Binding a helical surface where nonpolar side chains lie among acidic, basic and neutral polar groups is a problem of mixed chemistry: a partner has to cover the hydrocarbon while compensating any polar group that it takes out of water. The target here, the Gp6-like head-tail connector protein from Eubacteriales, posed this problem to a 92-residue helical minibinder. All structures and outcomes below were computed, and none was measured in an experiment.

Target sequence: MELKELKSRVRVKADTADEEIKGLVAACESDMRMRGIYGTEADPLYAQAIVLYCKANYGYDDNTERFREAYESLRDSMALSGDYSLGVMGYGG

Starting binder sequence: SVYRLMKLAFKAQARADKEIEDNIDAYIQLNSLFAELLRDKEKVEEYLKSNDEERKKITKDILRSLGYTELVDEVADIALEILQIAIDELNS

The predicted pose of the binder on its target:
């Protein structure tokens, strides 16, 4: 998923936000790896998890908590599937 | 499989994402419903063998079990449309 597409889905317009959004993606992937989830943004579920994480952690509005709960729910479902383990995805995958 | 179906459902939702912007409540409910279906293979199998009326009941029951009361009927209709797109793509 391209940065431009991610920003559009998160409703972020500012070019100055690019590094912050990239930092959130890295943080999201770290959080998923702590749960045993290894994947790529070519996977629609993995991409959706990143979108929800960014919505939960970028900006301030009444919906931040709801996006966080949605992210955690999807993340936990992905972890339980077993399809994202390091062995299934391969090294570096 | 349940995994492949739900990947296609999220893909279909992503294409509609920018049109759901004013419906944050519906967006959250839809994501919660799909995440629940992803972890409940028995419920997905029941859904797949059900008619439209039974499918709508299944989705509304899940949403209500998650604590949602507003927009449940509307979200269920949206979910059925998205899931049908995913089913059609899975079978193509």
């Amino acid at each position: 998923m391209e940065l431009k597409e991610l920003k559009s889905r998160v409703r972020v317009k500012a070019d100055t936000a690019d590094e912050e959004i990239k930092g959130l993606v890295a943080a999201c992937e770290s959080d998923m790896r702590m749960r045993g989830i290894y994947g790529t943004e070519a996977d629609p579920l993995y991409a959706q998890a990143i979108v929800l994480y960014c919505k939960a952690n970028y900006g301030y509005d009444d919906n931040t908590e709801r996006f966080r709960e949605a992210y955690e729910s999807l993340r936990d479902s992905m972890a339980l599937s077993g399809d994202y383990s390091l062995g299934v995805m391969g090294y570096g995958g | 499989s349940v995994y492949r179906l739900m990947k296609l459902a999220f893909k279909a939702q992503a294409r509609a994402d920018k049109e759901i912007e004013d419906n944050i409540d519906a967006y959250i409910q839809l994501n919660s419903l799909f995440a629940e279906l992803l972890r409940d293979k028995e419920k997905v199998e029941e859904y797949l063998k059900s008619n439209d009326e039974e499918r709508k009941k299944i989705t509304k029951d899940i949403l209500r079990s998650l604590g949602y009361t507003e927009l449940v009927d509307e979200v269920a209709d949206i979910a059925l449309e998205i899931l049908q797109i995913a089913i059609d793509e899975l079978n193509s």

In the starting model, the binder met the target with its first two helices. Helix 1 reached target residues including Arg9, Arg11, Asp43, Leu45 and Tyr84, while helix 2 lay against Gln48, Leu52 and the stretch from Asn63 to Ser77. Each design was built on and compared with the parent sequence, meaning the best design up to that point.

## Asp17 to Pro

Replacing Asp17 with Pro in binder helix 1 was predicted to be harmless, and the parent sequence was kept. Asp17 had formed a salt bridge with target Arg9, whereas proline made no lasting contact. Binder Arg39 also lost its hydrogen bond to the backbone of target Ser73. However, binder Glu21 picked up a salt bridge with Arg9, which may have offset these losses.

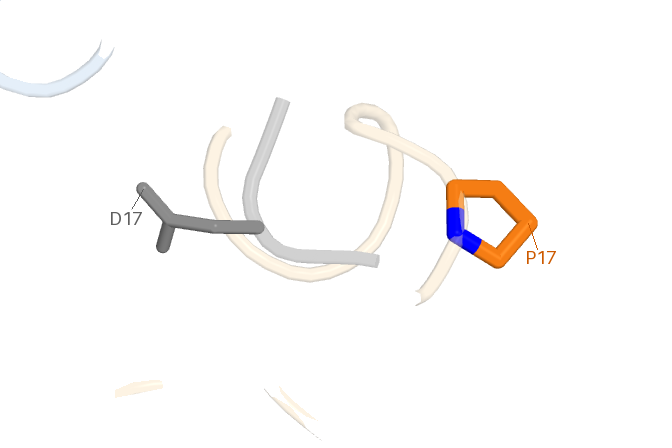
Asp17 to Pro, with the old binder overlaid on the new pose, the old side chain gray and the new one orange; target residues, blue in other close-ups, were too distant to draw. Here and below, any dashes link polar atoms that lie close in one sampled model; a bond that most other predictions lack is treated as absent in the text.

## Glu21 to Lys and Ile24 to Pro

Combining Glu21 to Lys with Ile24 to Pro gave a poorer predicted binder. Lys21 gained a hydrogen bond to target Ser8, but put a positive charge against target Arg11, where glutamate had made a salt bridge. In helix 2, Ile24 had rested on target Asn63, while proline only grazed Asn63 and Phe67. Either the charge reversal or the proline could have been responsible, and neither was kept.

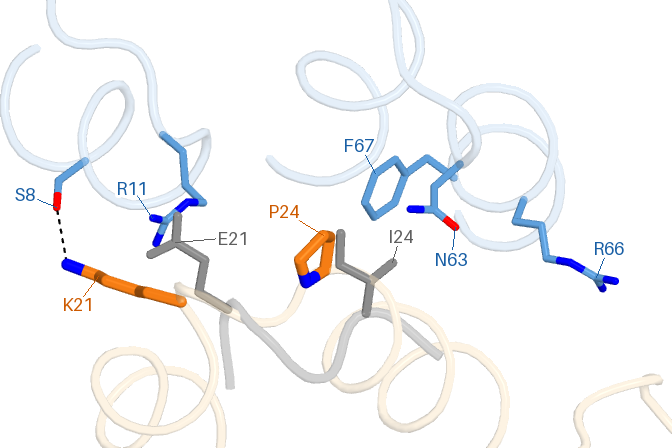
Glu21 to Lys and Ile24 to Pro, with target Ser8, Arg11, Asn63, Arg66 and Phe67.

## Leu80 to Ala

The modelled interaction stayed about as strong when binder Leu80 became Ala. This position lay in helix 5, and neither side chain made a persistent contact with the target, which probably explained the indifference. The parent sequence retained leucine.

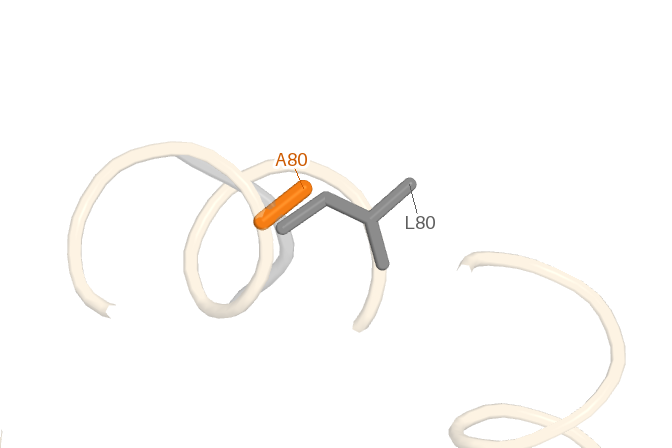
Binder Leu80 to Ala, with no target residue near enough to be shown.

## Lys11 to Glu

Lys11 to Glu, in helix 1, was expected neither to help nor to hurt, and was not carried forward. Both side chains leaned on target Pro44, suggesting that this contact relied on their methylene groups more than on their charge. Elsewhere, binder Arg39 lost its hydrogen bonds to target Ser77 and the Ser73 backbone, at no evident net cost.

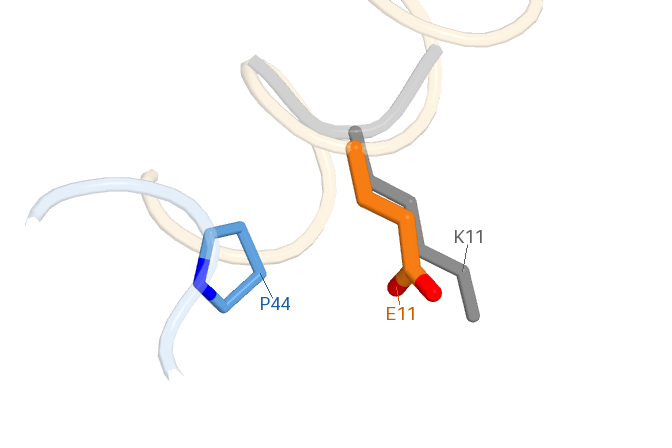
Lys11 to Glu beside target Pro44.

## Met6 to Arg

Changing Met6 to Arg in helix 1 was predicted to be harmful, so methionine stayed. Met6 had only brushed target Leu45, while arginine formed a salt bridge with target Asp83. Binder Arg39 lost its hydrogen bond to the target Ser73 backbone, but that loss had been tolerated before. The contacts therefore did not explain the result, and an added ion pair was no guarantee of a better design.

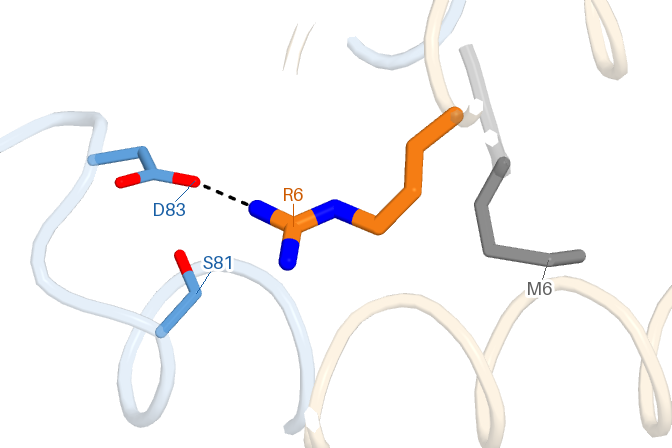
Met6 to Arg near target Ser81 and Asp83.

## Lys11 to Leu and Ile28 to Lys

With Lys11 to Leu and Ile28 to Lys together, the modelled interaction got much weaker, and the design was dropped. In the parent sequence, Lys11 touched target Pro44, and Ile28 in helix 2 sat against target Arg66 and Phe67. The variant could not be placed reliably, leaving its contacts unknown. A lysine next to an arginine and an aromatic ring was a plausible liability, although this design did not separate the substitutions.

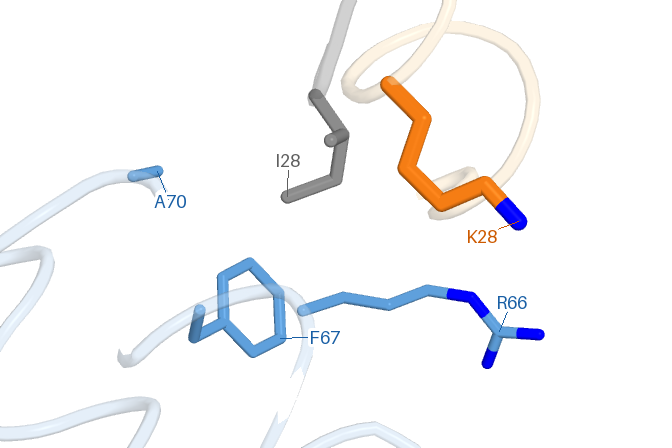
Ile28 to Lys, with target Arg66, Phe67 and Ala70.

## Lys7 to His

Lys7 to His, in helix 1, made neither a better nor a poorer predicted binder. Lysine had formed a salt bridge with target Asp43 and lain against Leu45. Histidine touched both residues and hydrogen-bonded to Asp43 and target Tyr84, apparently an even exchange for the ion pair. The parent sequence was unchanged.

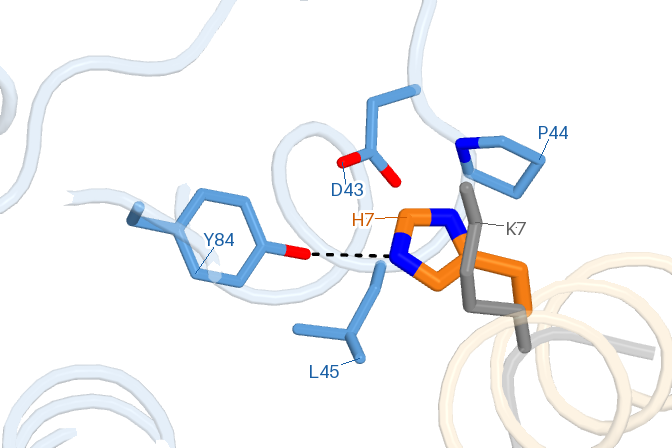
Lys7 to His among target Asp43, Pro44, Leu45 and Tyr84.

## Asn31 to Ala

Trimming Asn31 to Ala in helix 2 was expected to hurt badly, and asparagine was retained. It had hydrogen-bonded to target Gln48 and made contact with Leu52, whereas the alanine design had no dependable bound arrangement. A methyl group can neither donate nor accept the hydrogen bonds of an amide, so the substitution probably removed a polar anchor along with some packing.

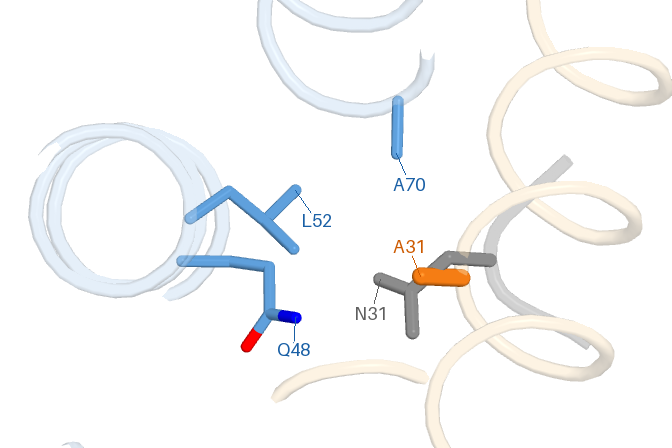
Asn31 to Ala, with target Gln48, Leu52 and Ala70.

## Lys7 to Arg

Exchanging Lys7 for Arg produced a better predicted binder, which became the parent sequence. Arginine preserved the salt bridge with target Asp43 and the contact with Leu45, and also packed against Asp43. Lysine had offered the ion pair and histidine the extra packing. Arginine's broad, charged guanidinium group may have been favored because it supplied both.

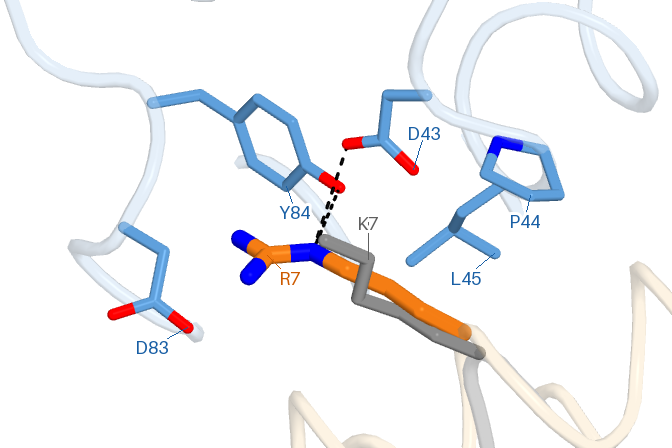
Lys7 to Arg, with target Asp43, Pro44, Leu45, Asp83 and Tyr84.

## Ile28 to Glu

On the parent sequence carrying Arg7, Ile28 to Glu was predicted to be very harmful and was discarded. Isoleucine had packed against target Arg66 and Phe67, and no trustworthy complex emerged with glutamate. Although an acid might seem a natural partner for Arg66, the position more likely needed a nonpolar surface against the arginine's hydrocarbon stem and the phenyl ring.

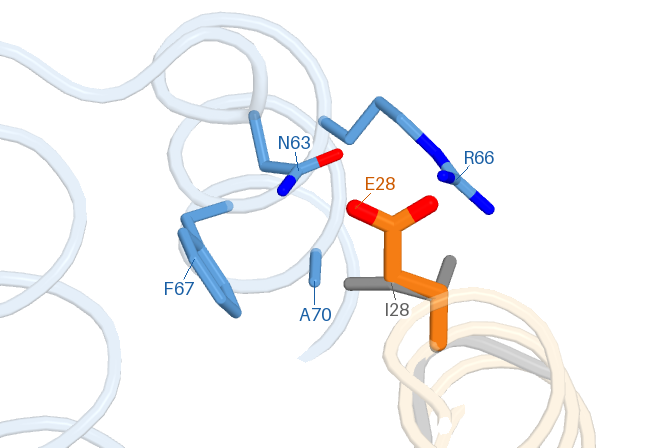
Ile28 to Glu, with the variant overlaid on the earlier design's pose beside target Asn63, Arg66, Phe67 and Ala70.

## Tyr27 to Gln

Tyr27 to Gln, in helix 2, gave a far poorer predicted binder and was not adopted. Tyrosine had hydrogen-bonded to target Gln48 while lying against Leu52, Lys55 and Phe67. Glutamine made only glancing contact with Lys55, and binder Glu21 lost a salt bridge to that same lysine. Its amide could form hydrogen bonds in principle, but seemingly lacked the reach and flat packing face of the phenol.

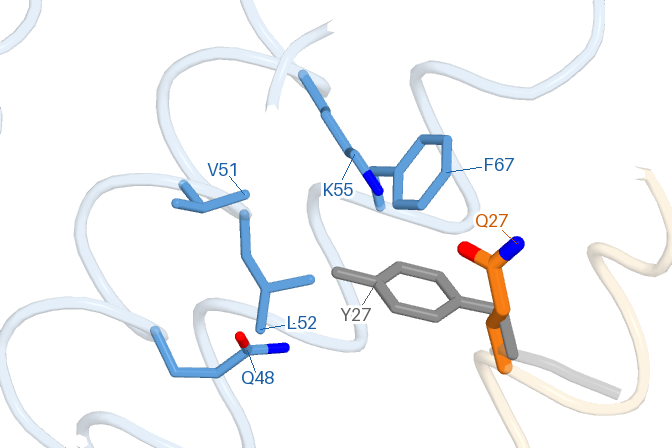
Tyr27 to Gln among target Gln48, Val51, Leu52, Lys55 and Phe67.

## Ile28 to Tyr

When Ile28 was changed to Tyr, the modelled interaction got far weaker, and isoleucine stayed. Its fit against target Arg66 and Phe67 gave way to a placement too uncertain to interpret. Since this neutral side chain fared badly, as glutamate had, charge could not be the whole explanation. The site appeared to prefer something both compact and nonpolar.

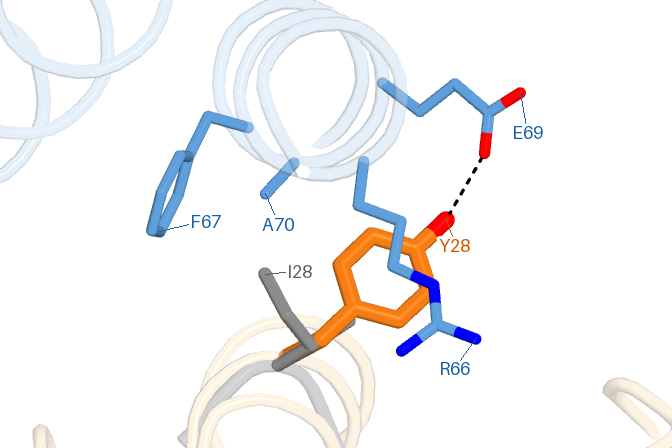
Ile28 to Tyr, with target Arg66, Phe67, Glu69 and Ala70.

## Leu38 to Arg

Substituting Arg for Leu38 in helix 2 was expected to hurt greatly, and the parent sequence stood. Leucine had nestled among target Leu45, Ser77 and Met78, while the arginine design yielded no reliable binding geometry. A long, charged side chain would probably have been costly to strip of water in this largely nonpolar patch.

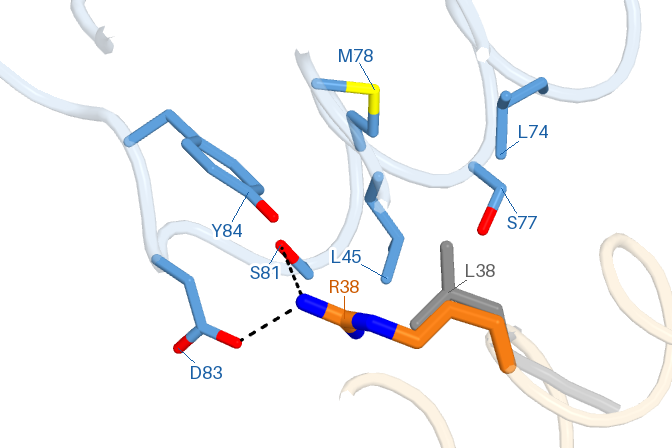
Leu38 to Arg, with target residues including Leu45, Leu74, Ser77, Met78 and Ser81.

## Asp17 to Glu

With Asp17 to Glu, the modelled interaction got much stronger, and Glu17 joined Arg7 in the parent sequence. Glutamate maintained the salt bridge with target Arg9 and now also packed against it, although binder Tyr27 lost contact with target Leu52. The extra methylene may have eased the reach to Arg9, and glutamate generally suits a helix better than aspartate. Proline had been tolerated here, however, so helix stability alone was an unlikely explanation. The shorter acid's salt bridge may simply have contributed little.

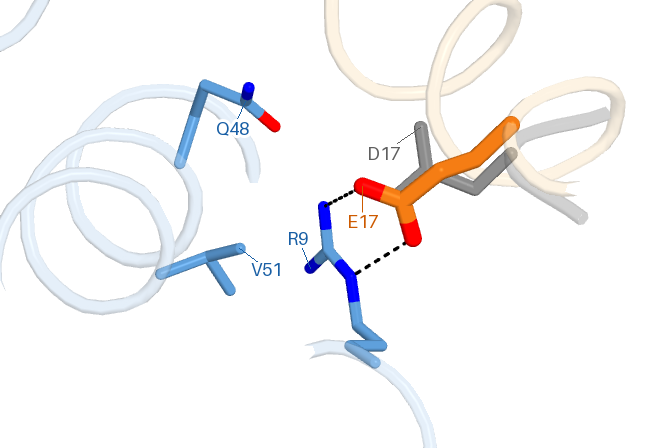
Asp17 to Glu, with target Arg9, Gln48 and Val51.

## Tyr3 to Val and Ser32 to Asn

Tyr3 to Val and Ser32 to Asn were jointly predicted to be helpful, and both were carried forward. In helix 1, valine gave up tyrosine's hydrogen bond to target Asp43 but still touched Asp83 and Tyr84. In helix 2, Asn32 skimmed target Ala70 and Ser73, where serine had made no consistent contact. Binder Arg7 gained a hydrogen bond to target Tyr84, and binder Arg39 hydrogen-bonded to target Ser77 and met target Leu80. The benefit may have come through these adjustments, but could not be assigned to either substitution.

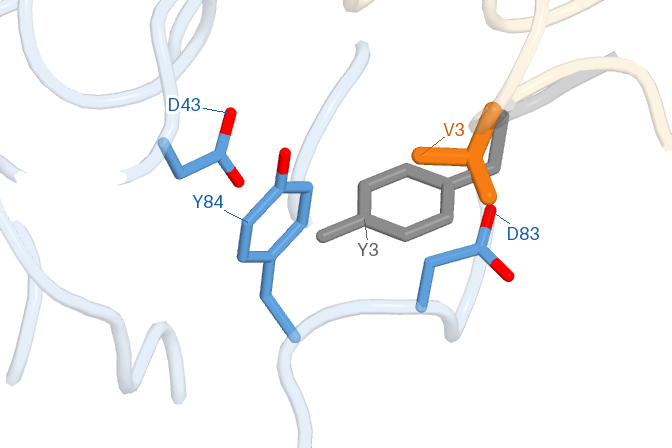
Tyr3 to Val beside target Asp43, Asp83 and Tyr84.

## Ile28 to Tyr and Leu38 to His

The design pairing Ile28 to Tyr with Leu38 to His was a much poorer predicted binder and was set aside. Tyr28 retained contact with target Arg66 but not Phe67. Leu38 had touched target Leu45, Ser77, Met78 and Ser81, while histidine stayed against Leu45 and Met78 and hydrogen-bonded to Ser77 and Asp83. Among other shifts, binder Lys41 gained a salt bridge with target Asp83, and binder Val3 left target Tyr84. The new polar contacts apparently did not repay the lost packing. Tyr28 had already fared badly alone, so histidine's share was unclear.

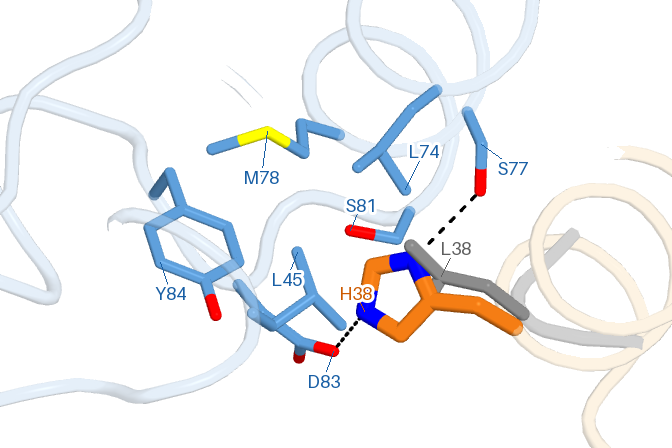
Leu38 to His, with target residues including Leu45, Ser77, Met78, Ser81 and Asp83.

## Glu17 to Tyr and Leu38 to His

Glu17 to Tyr together with Leu38 to His was predicted to be very harmful, and neither was kept. Tyr17 lay against target Arg9 but could not replace the salt bridge. His38 again touched target Leu45 and Met78 and hydrogen-bonded to Ser77, without leucine's contact with Ser81. Binder Val3 and Arg7 lost their contacts with target Tyr84, and binder Lys18 lost its hydrogen bond to the target Ser8 backbone. Either substitution might have driven the decline, since neither was tested alone.

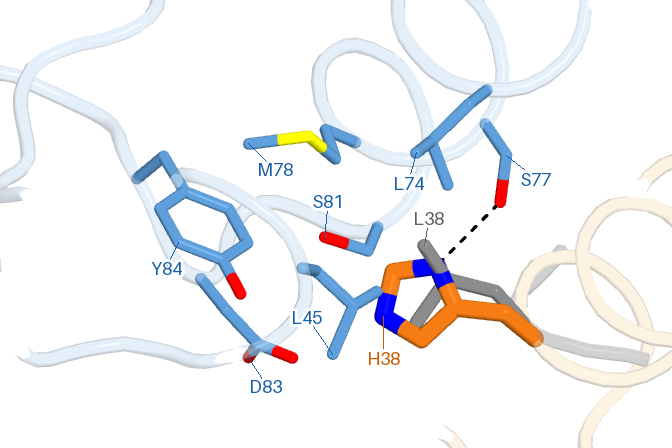
Leu38 to His among target residues including Leu45, Leu74, Ser77, Met78 and Tyr84.

## The best design and what the target favored

The best design differed from the start by Tyr3 to Val, Lys7 to Arg, Asp17 to Glu and Ser32 to Asn. It was a far better predicted binder than the starting sequence, and its interface was modelled with confidence.

Final binder sequence: SVVRLMRLAFKAQARAEKEIEDNIDAYIQLNNLFAELLRDKEKVEEYLKSNDEERKKITKDILRSLGYTELVDEVADIALEILQIAIDELNS

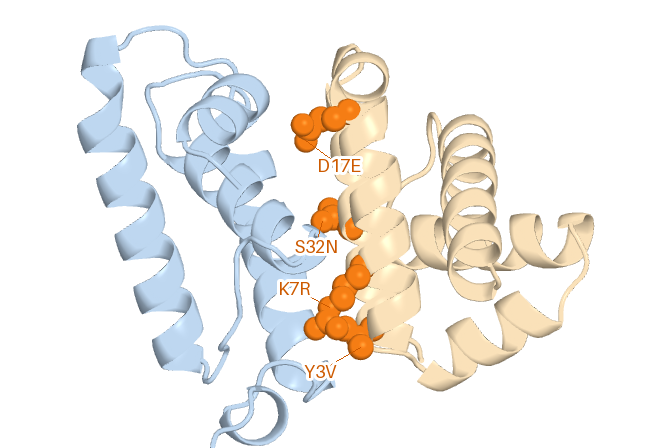
The whole final complex, with the target pale blue, the binder pale orange and the side chains that differed from the start as orange spheres.

The predictions favored a closely fitted core on binder helix 2. This meant an aromatic Tyr27 against target Phe67, hydrogen bonds from Tyr27 and Asn31 to target Gln48, a compact nonpolar Ile28 against target Arg66 and Phe67, and an aliphatic Leu38 against target Leu45 and Met78. Binder Phe10 and Ala35 added packing, although neither was varied.

Around that core, the predictions favored long side chains of complementary charge, with Arg7 facing target Asp43 and Glu17 facing target Arg9. Binder Glu21 paired with target Arg11 and Lys55, and binder Asp25 with target Arg66, though their individual contributions were not isolated. Val3 and Asn32 were favored as a pair, while binder positions 11 and 80 tolerated glutamate and alanine, respectively.

The changes predicted to be worth avoiding were charge or aromatic bulk at binder position 28, arginine at 6 or 38, and loss of the ring at 27 or the amide at 31. Overall, the models favored keeping the core's shape and hydrogen bonds intact while adjusting the reach of the charged side chains around it.